# Varying an antibody Fv against a helix-turn-helix domain

The target is a helix-turn-helix type 11 domain-containing protein from Chloroflexota, possibly just one domain of it.

Target sequence: MGRRPSQGRLDKYEEIIPEHPDTIRPSQIAQFLQVSRSTVQRDLPALEEQGTLLIEDNRGLLSLFRRRG

Starting Fv: VH: QVQLVQSGAEVKKPGASVKVSCKASGYTSTGPLMNWVRQAPGQGLEWIGWIHRFVDLTKYNEKFKGRVTMTRDTSISTAYMELSRLRSDDTAVYYCATLVRTGPYRHSYWGQGTLVTVSS VL: DIQMTQSPSSLSASVGDRVTITCKASQNVYEYLAWFQQKPGKAPKALIYSASNLLSGVPSRFSGSGSGTDFTLTISSLQPEDFATYYCQQRQGNTKTFGQGTKLEIK

A model of the two together, with the target as the first chain:
Amino acid sequence: MGRRPSQGRLDKYEEIIPEHPDTIRPSQIAQFLQVSRSTVQRDLPALEEQGTLLIEDNRGLLSLFRRRG
Amino acid sequence: QVQLVQSGAEVKKPGASVKVSCKASGYTSTGPLMNWVRQAPGQGLEWIGWIHRFVDLTKYNEKFKGRVTMTRDTSISTAYMELSRLRSDDTAVYYCATLVRTGPYRHSYWGQGTLVTVSS
Amino acid sequence: DIQMTQSPSSLSASVGDRVTITCKASQNVYEYLAWFQQKPGKAPKALIYSASNLLSGVPSRFSGSGSGTDFTLTISSLQPEDFATYYCQQRQGNTKTFGQGTKLEIK
């Protein structure tokens, strides 16, 4: 249980993560946000708690998911 | 309200290069990918590739790999598509396009198109 | 590359008709299929993403269905503004390929 990330940083994830099936590397997210890769990994639970749904593939690449209506 | 404004029409000779620009404006421009699509006269749509607006990430249609380069200038919210070694069958209208997310909603935005004519 | 084949290539219909356009992929694209509308002299616009989800502002008379290789766009009651060319696009593959288009004309 790390420190909860700022809302400003959490908002930027939706700005940069492509819609599934297109993907982005967590390291590219970390570079854009100017944080460590481990910070990105720790942010993922907070994103899910606020309703930002992500898919991580078996290579660790991330994409944004939308539930079917 | 996102608006995509493209550079003007161009006439090129075979063997030349063309660089088309696409400037995004609007206070809620949040889609991460800028797509490029072309349409030859009387023909269907053809996807060229996309560039990520913020990070060094691109994906190109294999047909154009080696001839296409996509770049961006984030300081002026502009994406570029450059096609080299032009030939007559590259004559087409070239579009930039993005999908913008606003909460659960998705909005499609397209530039007005740029006619590139390749003729001797 | 994944090839997309639309049927029919063209059709004529009247205002009020129910229209169905199909799109077949050469291999599994799961649900990663979009539909676009284009009127003469205009840029295309997206209607549907992920096979069945309408974009904001698209009238509810448009619907999409299918998964895997077989997809359908349906317009339940044609309006005058629906006469256009329709394209499907798969986004599963590295190259995002369009179908050849279906031209919908006034009968």

All structures and binding effects here come from computation, not experiment. Binder residues are marked HC (heavy chain) or LC (light chain), and unmarked residues are the target's. Numbering is sequential along each chain.

The starting Fv sits on the target's Glu15–Ile24 stretch, much of it loop. CDR-H2 reaches helical residues Ile16, Gln28 and Phe32. HC Arg101 and HC Arg106 form salt bridges with Glu19, as LC Arg91 and LC Lys96 do with Asp22. Each mutant is built from, and compared with, the incumbent, the best design so far.

## 1. HC Pro32→Ile + LC Ser52→Arg + LC Gln92→Phe

HC Pro32 rests on Ile16, LC Gln92 grazes Pro21, and LC Ser52 has no stable contact. With these substitutions, the binder is predicted to grip the target worse.

HC Ile32 adds Glu15 and Pro18, LC Phe92 packs against Pro21, and LC Arg52 finds no partner. However, HC Arg101 loses Leu64 and its hydrogen bond to the Ile17 backbone, which may offset the added packing.

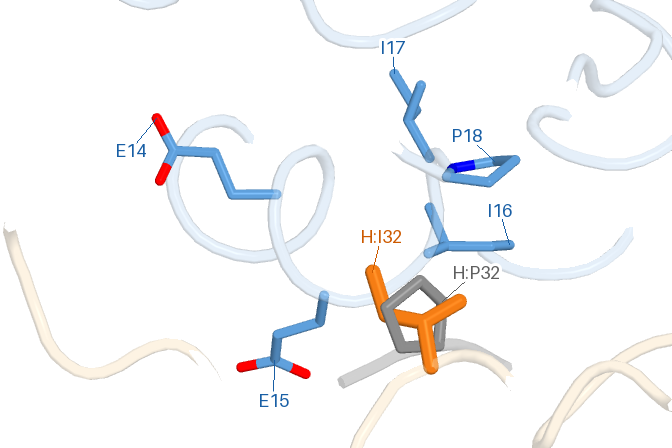
HC Pro32→Ile beside Glu15, Ile16 and Pro18, with the old side chain gray, the new one orange and target residues blue. Dashes in these pictures mark polar contacts in a single prediction; the text goes by what most predictions agree on, which may be fewer bonds.

## 2. HC Tyr27→His + HC Arg101→Thr

HC Arg101 pairs with Glu19, lies against Leu64 and hydrogen-bonds to the Glu14 and Ile17 backbones. HC Tyr27 has no steady partner. This mutant is predicted to outbind the incumbent and replaces it.

HC Thr101 only brushes Glu19, and HC His27 stays unengaged, so contacts do not explain the gain.

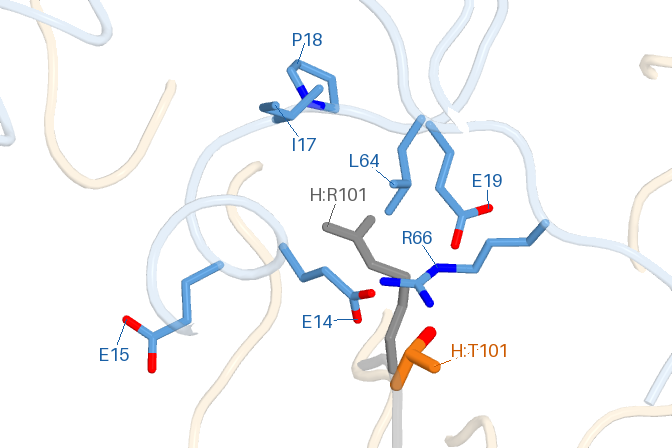
HC Arg101→Thr with Glu14, Ile17, Glu19 and Leu64.

## 3. HC Leu57→Thr + LC Ser52→Asp

HC Leu57 packs against Ile24, while LC Ser52 is free. Bearing these substitutions, the binder is expected to bind less strongly.

LC Asp52 gains a salt bridge to Arg68, but HC Thr57 leaves Ile24 and merely skims Gln28. The HC Asp56 backbone bond to Gln28 and an HC Lys59 salt bridge to Asp22 also disappear. Threonine may be too short and polar to cover Ile24.

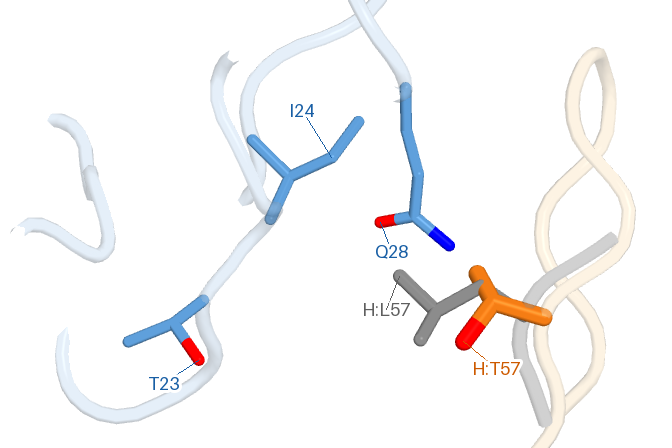
HC Leu57→Thr near Ile24 and Gln28.

## 4. HC Phe54→Leu + HC Leu57→Met

HC Phe54 contacts Ile16 and Phe32, and HC Leu57 contacts Ile24. The model suggests that this pair leaves affinity lower than before.

HC Leu54 trades Ile16 for Glu15, and HC Met57 keeps Ile24. HC Pro32 loses Ile16, and the HC Asp56 and HC Lys59 links break. CDR-H2 may be reseating, but neither substitution can be singled out.

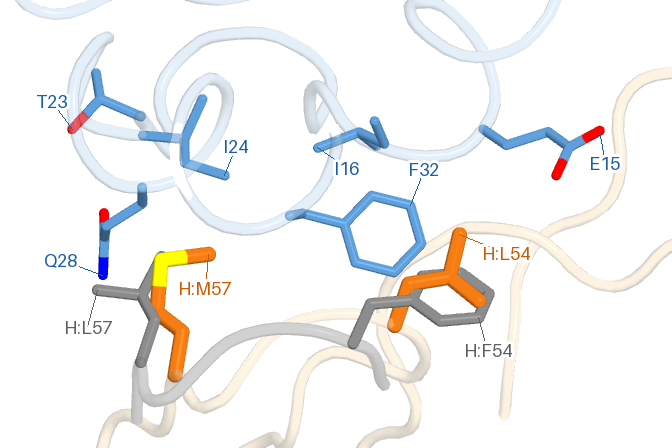
HC Phe54→Leu + HC Leu57→Met with Glu15, Ile16, Ile24 and Phe32.

## 5. HC Pro32→Asn + HC Leu33→Ile

HC Pro32 touches Ile16, and HC Leu33 lies against Pro18 and Asp22. With both changed, the modelled grip is far worse.

No reliable pose emerges. A polar amide beside Ile16, or isoleucine's branching close to the backbone, could disturb the fit of CDR-H1.

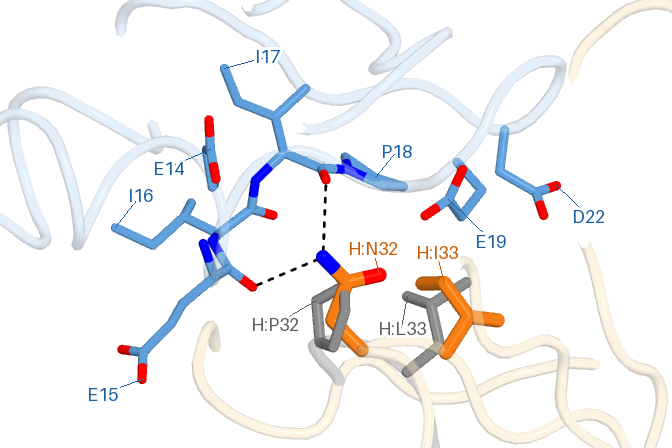
HC Pro32→Asn + HC Leu33→Ile near Ile16, Pro18 and Asp22.

## 6. HC Trp50→Thr + HC Leu57→Phe

HC Trp50 leans on Asp22, and HC Leu57 on Ile24. This mutant is predicted to underperform the incumbent by a wide margin.

Its placement is uncertain. Removing the large indole might leave a gap, while the new ring might crowd Ile24.

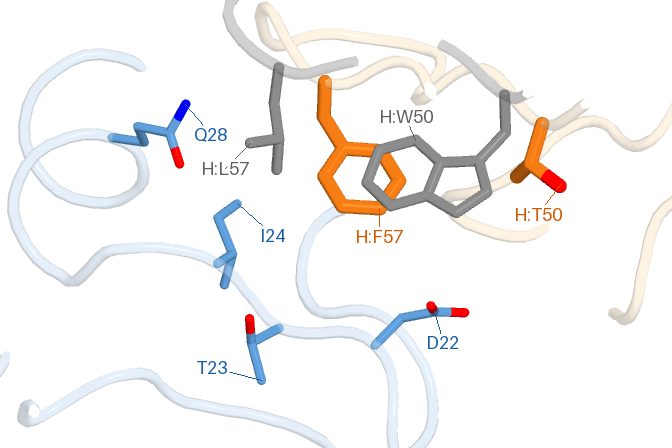
HC Trp50→Thr + HC Leu57→Phe around Asp22 and Ile24.

## 7. HC Phe54→Ile + HC Leu57→Ile + HC Thr101→Val

The two CDR-H2 residues cover Ile16, Phe32 and Ile24, while HC Thr101 grazes Glu19. Bearing these substitutions, the binder is expected to bind much less strongly.

The complex cannot be modelled with confidence. Both CDR-H2 positions stay hydrophobic, so shape may matter, though the hydroxyl lost from HC Thr101 could also contribute.

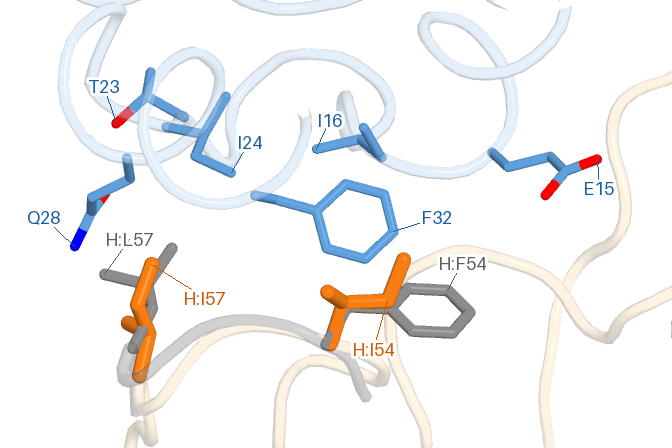
HC Phe54→Ile + HC Leu57→Ile near Ile16, Ile24 and Phe32.

## 8. HC Leu57→Tyr + LC Gln92→Asn

HC Leu57 sits on Ile24, and LC Gln92 just reaches Pro21. The model suggests that these changes lower affinity.

HC Tyr57 spreads over Thr23, Ile24 and Gln28 and hydrogen-bonds to the Thr23 backbone. LC Asn92 falls out of contact, and the HC Asp56 and HC Lys59 links are lost. The ring may win its contacts at its neighbors' expense.

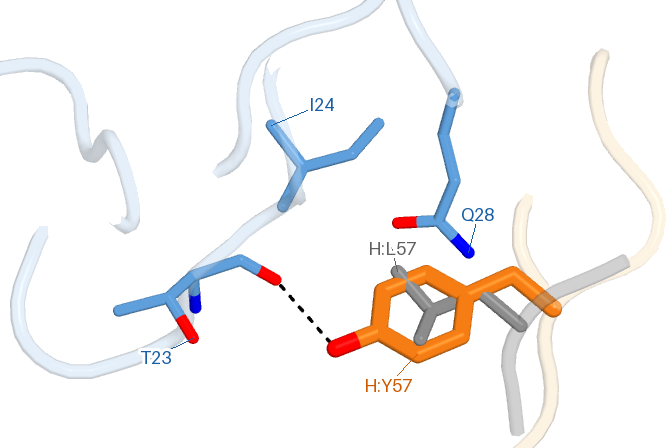
HC Leu57→Tyr with Thr23, Ile24 and Gln28.

## 9. HC Gly103→Leu + LC Gln92→Ile

HC Gly103 makes no lasting contact, and LC Gln92 brushes Pro21. With this pair, the binder is predicted to grip better, and it becomes the incumbent.

HC Leu103 packs against Arg67, while LC Ile92 still only skims Pro21. HC Thr101 now hydrogen-bonds to Glu19, and HC Val55 reaches Phe32, although the HC Lys59 and HC Arg106 salt bridges go. A better-seated CDR-H3 is plausible, but the credit cannot be divided.

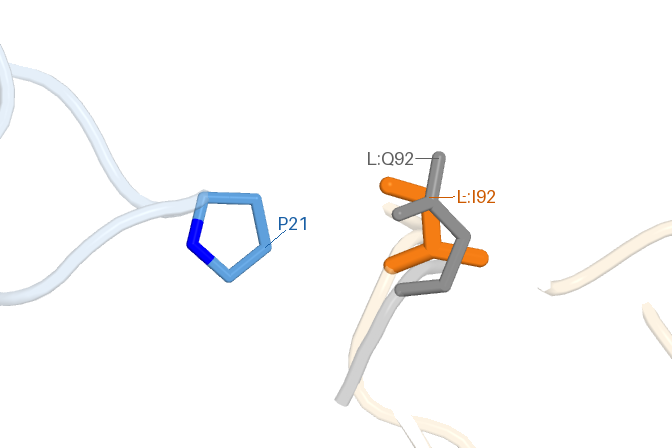
LC Gln92→Ile beside Pro21.

## 10. HC Leu33→Gln + HC Thr102→Ile

HC Leu33 covers Pro18 and Asp22. HC Thr102 packs against and hydrogen-bonds to Glu19 and Arg67. In the prediction, this mutant falls far behind the incumbent.

HC Gln33 hydrogen-bonds to Asp22 but gives up the packing. HC Ile102 keeps a backbone bond to Glu19 and contacts Phe65 and Arg66 instead of Arg67. Uncovering the nonpolar Pro18 ring is a likely cost.

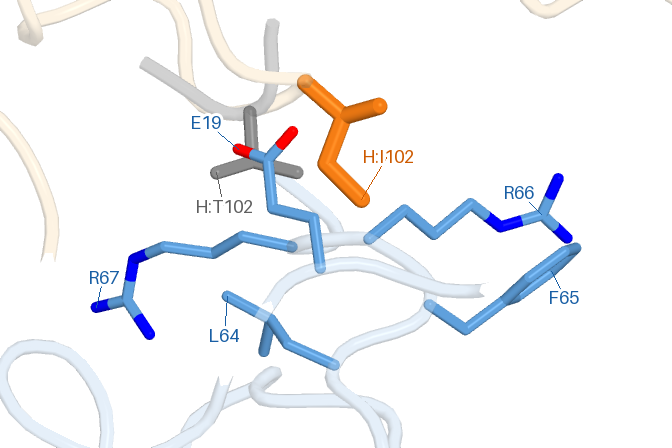
HC Thr102→Ile among Glu19, Phe65, Arg66 and Arg67.

## 11. HC Phe54→Leu + HC Thr102→Val + LC Lys96→Arg

HC Phe54 touches Glu15, Ile16 and Phe32, HC Thr102 holds Glu19 and Arg67, and LC Lys96 pairs with Asp22. Bearing these substitutions, the binder is expected to bind more strongly, and all three carry forward.

HC Leu54 keeps Glu15 and Phe32, HC Val102 keeps only the backbone bond to Glu19, and LC Arg96 preserves the salt bridge. HC Leu103 adds its own backbone bond to Glu19, and HC Val55 reaches Ile24, though HC Trp50 releases Asp22. Arginine's broad guanidinium may suit Asp22 better. HC Leu54 also featured in mutant 4, so its companions seem to matter.

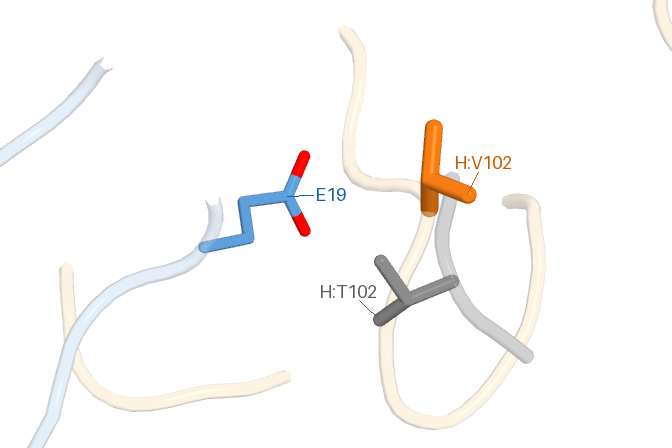
HC Thr102→Val at Glu19, with the old binder laid onto the new pose.

## 12. HC Leu54→Phe + LC Tyr32→Arg

HC Leu54 contacts Glu15 and Phe32. LC Tyr32 lies against His20 and Pro21, hydrogen-bonding to His20. The model suggests that this pair leaves affinity far lower.

No dependable pose results. Since earlier incumbents carried HC Phe54, the likelier cause is replacing tyrosine's flat ring with a flexible, charged chain.

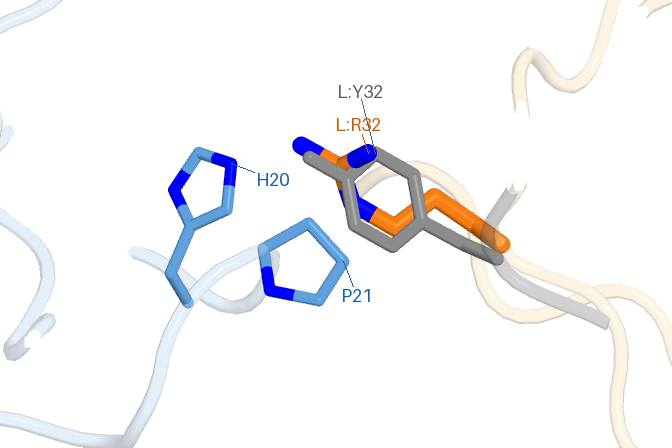
LC Tyr32→Arg near His20 and Pro21, with the mutant laid onto the earlier pose.

## 13. HC Leu57→Met + LC Tyr32→Trp + LC Arg91→Leu

HC Leu57 contacts Ile24 and Gln28, and LC Tyr32 holds His20 and Pro21. LC Arg91 touches Pro21 and forms salt bridges with Glu19 and Asp22. With these changes, the predicted grip is worse.

HC Met57 and LC Trp32 retain the packing, but the hydrogen bond to His20 vanishes, and LC Leu91 only grazes Pro21. HC Val102 and HC Leu103 lose their backbone bonds to Glu19. Removing the charge between two acidic residues probably hurts.

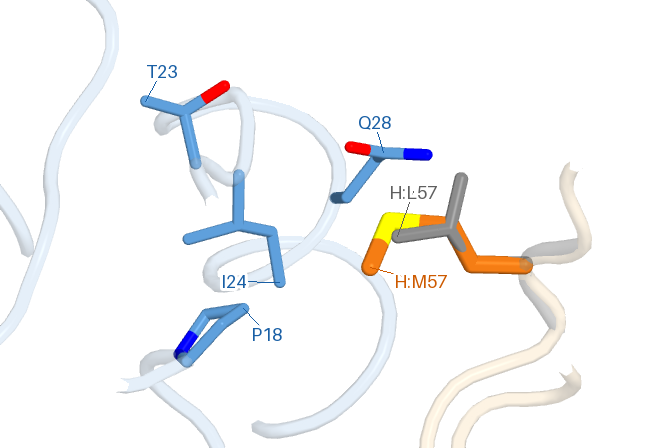
HC Leu57→Met with Ile24 and Gln28.

## 14. HC Val55→Thr + LC Asn94→Leu

HC Val55 packs against Ile24 and Phe32. LC Asn94 hydrogen-bonds to the side chain and backbone of Thr23. This mutant is predicted to trail the incumbent badly.

Its pose is unresolved. Either change could be a mismatch: one puts a hydroxyl on a hydrophobic patch, and the other removes a hydrogen-bonding amide.

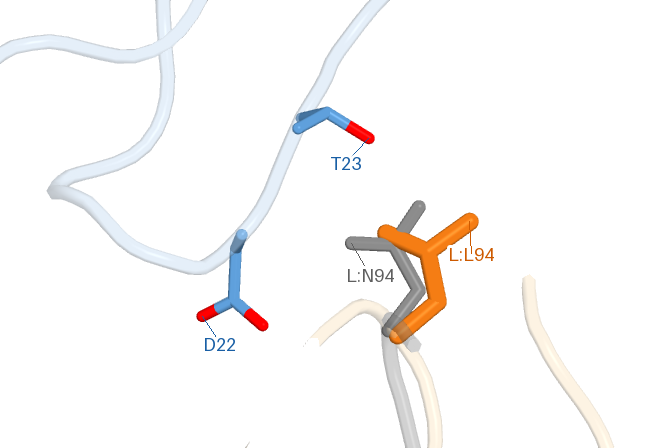
LC Asn94→Leu near Asp22 and Thr23, with the mutant laid onto the earlier pose.

## 15. HC Thr101→Ile + LC Arg96→Lys

HC Thr101 lightly touches Glu19, and LC Arg96 pairs with Asp22. Bearing these substitutions, the binder is expected to bind far less strongly.

LC Lys96 keeps the salt bridge. HC Ile101 packs against Glu19 and bonds to it through its own backbone, but HC Leu103 loses Glu19 and Leu64. The bulkier residue may shift CDR-H3, and lysine may hold Asp22 less well.

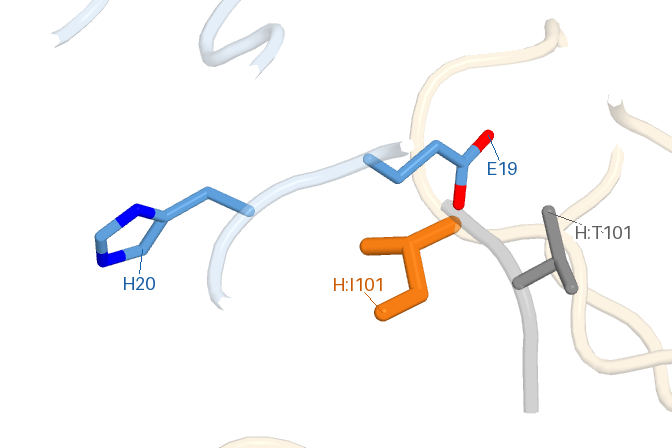
HC Thr101→Ile near Glu19 and His20, with the old binder laid onto the new pose.

## 16. HC Thr101→Arg + LC Arg91→Ser

HC Thr101 skims Glu19, while LC Arg91 bridges Glu19 and Asp22. The model suggests that these changes sharply lower affinity.

HC Arg101 pairs with Glu19, but LC Ser91 hardly reaches Pro21 or Asp22, and the CDR-H3 backbone bonds to Glu19 are lost. An arginine in CDR-H3 apparently cannot stand in for LC Arg91.

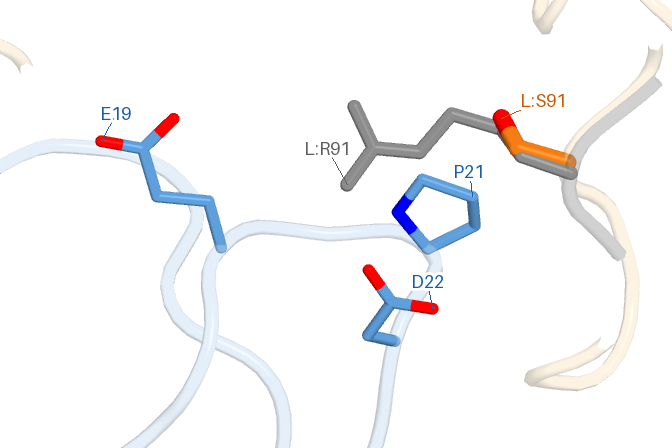
LC Arg91→Ser with Glu19, Pro21 and Asp22.

## 17. HC Pro32→Ile + HC Leu103→Gly

HC Pro32 now rests on Pro18. HC Leu103 packs against Glu19, Leu64 and Arg67, with a backbone bond to Glu19. This mutant is predicted to roughly match the incumbent, which stays.

HC Ile32 contacts Glu15, HC Gly103 disengages, and LC Arg91 loses Glu19. New hydrogen bonds from HC Thr101 to Glu19 may compensate, suggesting that the leucine's contacts are replaceable.

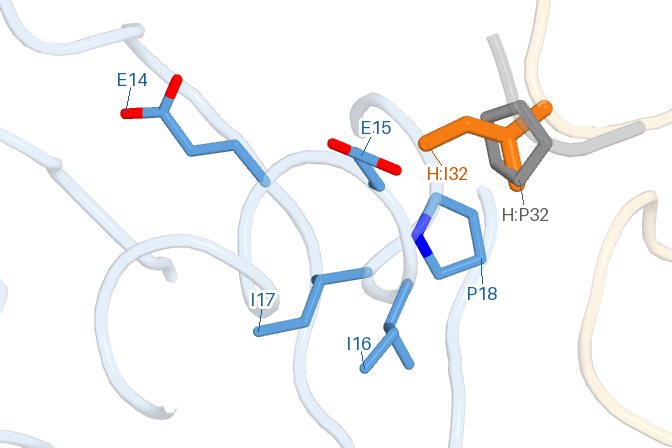
HC Pro32→Ile near Glu15, Ile16 and Pro18.

## What this target wants

Mutant 11 is the best design overall, with a confidently modelled interface and far better predicted binding than the start. It carries HC Tyr27→His + HC Phe54→Leu + HC Arg101→Thr + HC Thr102→Val + HC Gly103→Leu + LC Gln92→Ile + LC Lys96→Arg.

Final Fv: VH: QVQLVQSGAEVKKPGASVKVSCKASGHTSTGPLMNWVRQAPGQGLEWIGWIHRLVDLTKYNEKFKGRVTMTRDTSISTAYMELSRLRSDDTAVYYCATLVTVLPYRHSYWGQGTLVTVSS VL: DIQMTQSPSSLSASVGDRVTITCKASQNVYEYLAWFQQKPGKAPKALIYSASNLLSGVPSRFSGSGSGTDFTLTISSLQPEDFATYYCQQRIGNTRTFGQGTKLEIK

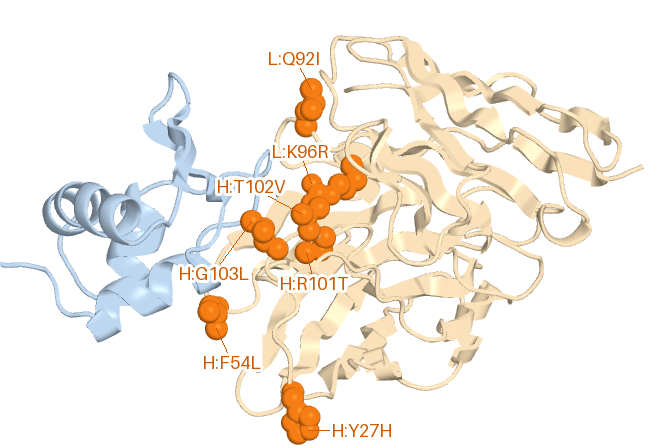
The final complex, with the target pale blue, the binder pale orange and side chains that differ from the start as orange spheres.

Because substitutions always came in groups, preferences at single positions are inferences. The predictions favor positive charge at the acidic loop, with LC Arg91 between Glu19 and Asp22 and LC Arg96 on Asp22. They also favor a CDR-H3 that holds Glu19 through its backbone, with a small threonine at HC 101.

Around that center, they favor medium-sized aliphatic side chains: HC Leu33 on Pro18, HC Leu54 and HC Val55 on Phe32, and HC Leu57 on Ile24. Hydrogen bonds complete the interface, from LC Tyr32 to His20, LC Asn94 to Thr23 and HC His52 to the Ile16 backbone.

The predictions argue against removing the charge at LC 91, enlarging HC Thr101, or putting polar groups on the hydrophobic patches. Every mutant that replaces HC Leu57 fares worse, even when the new residue touches more of the target.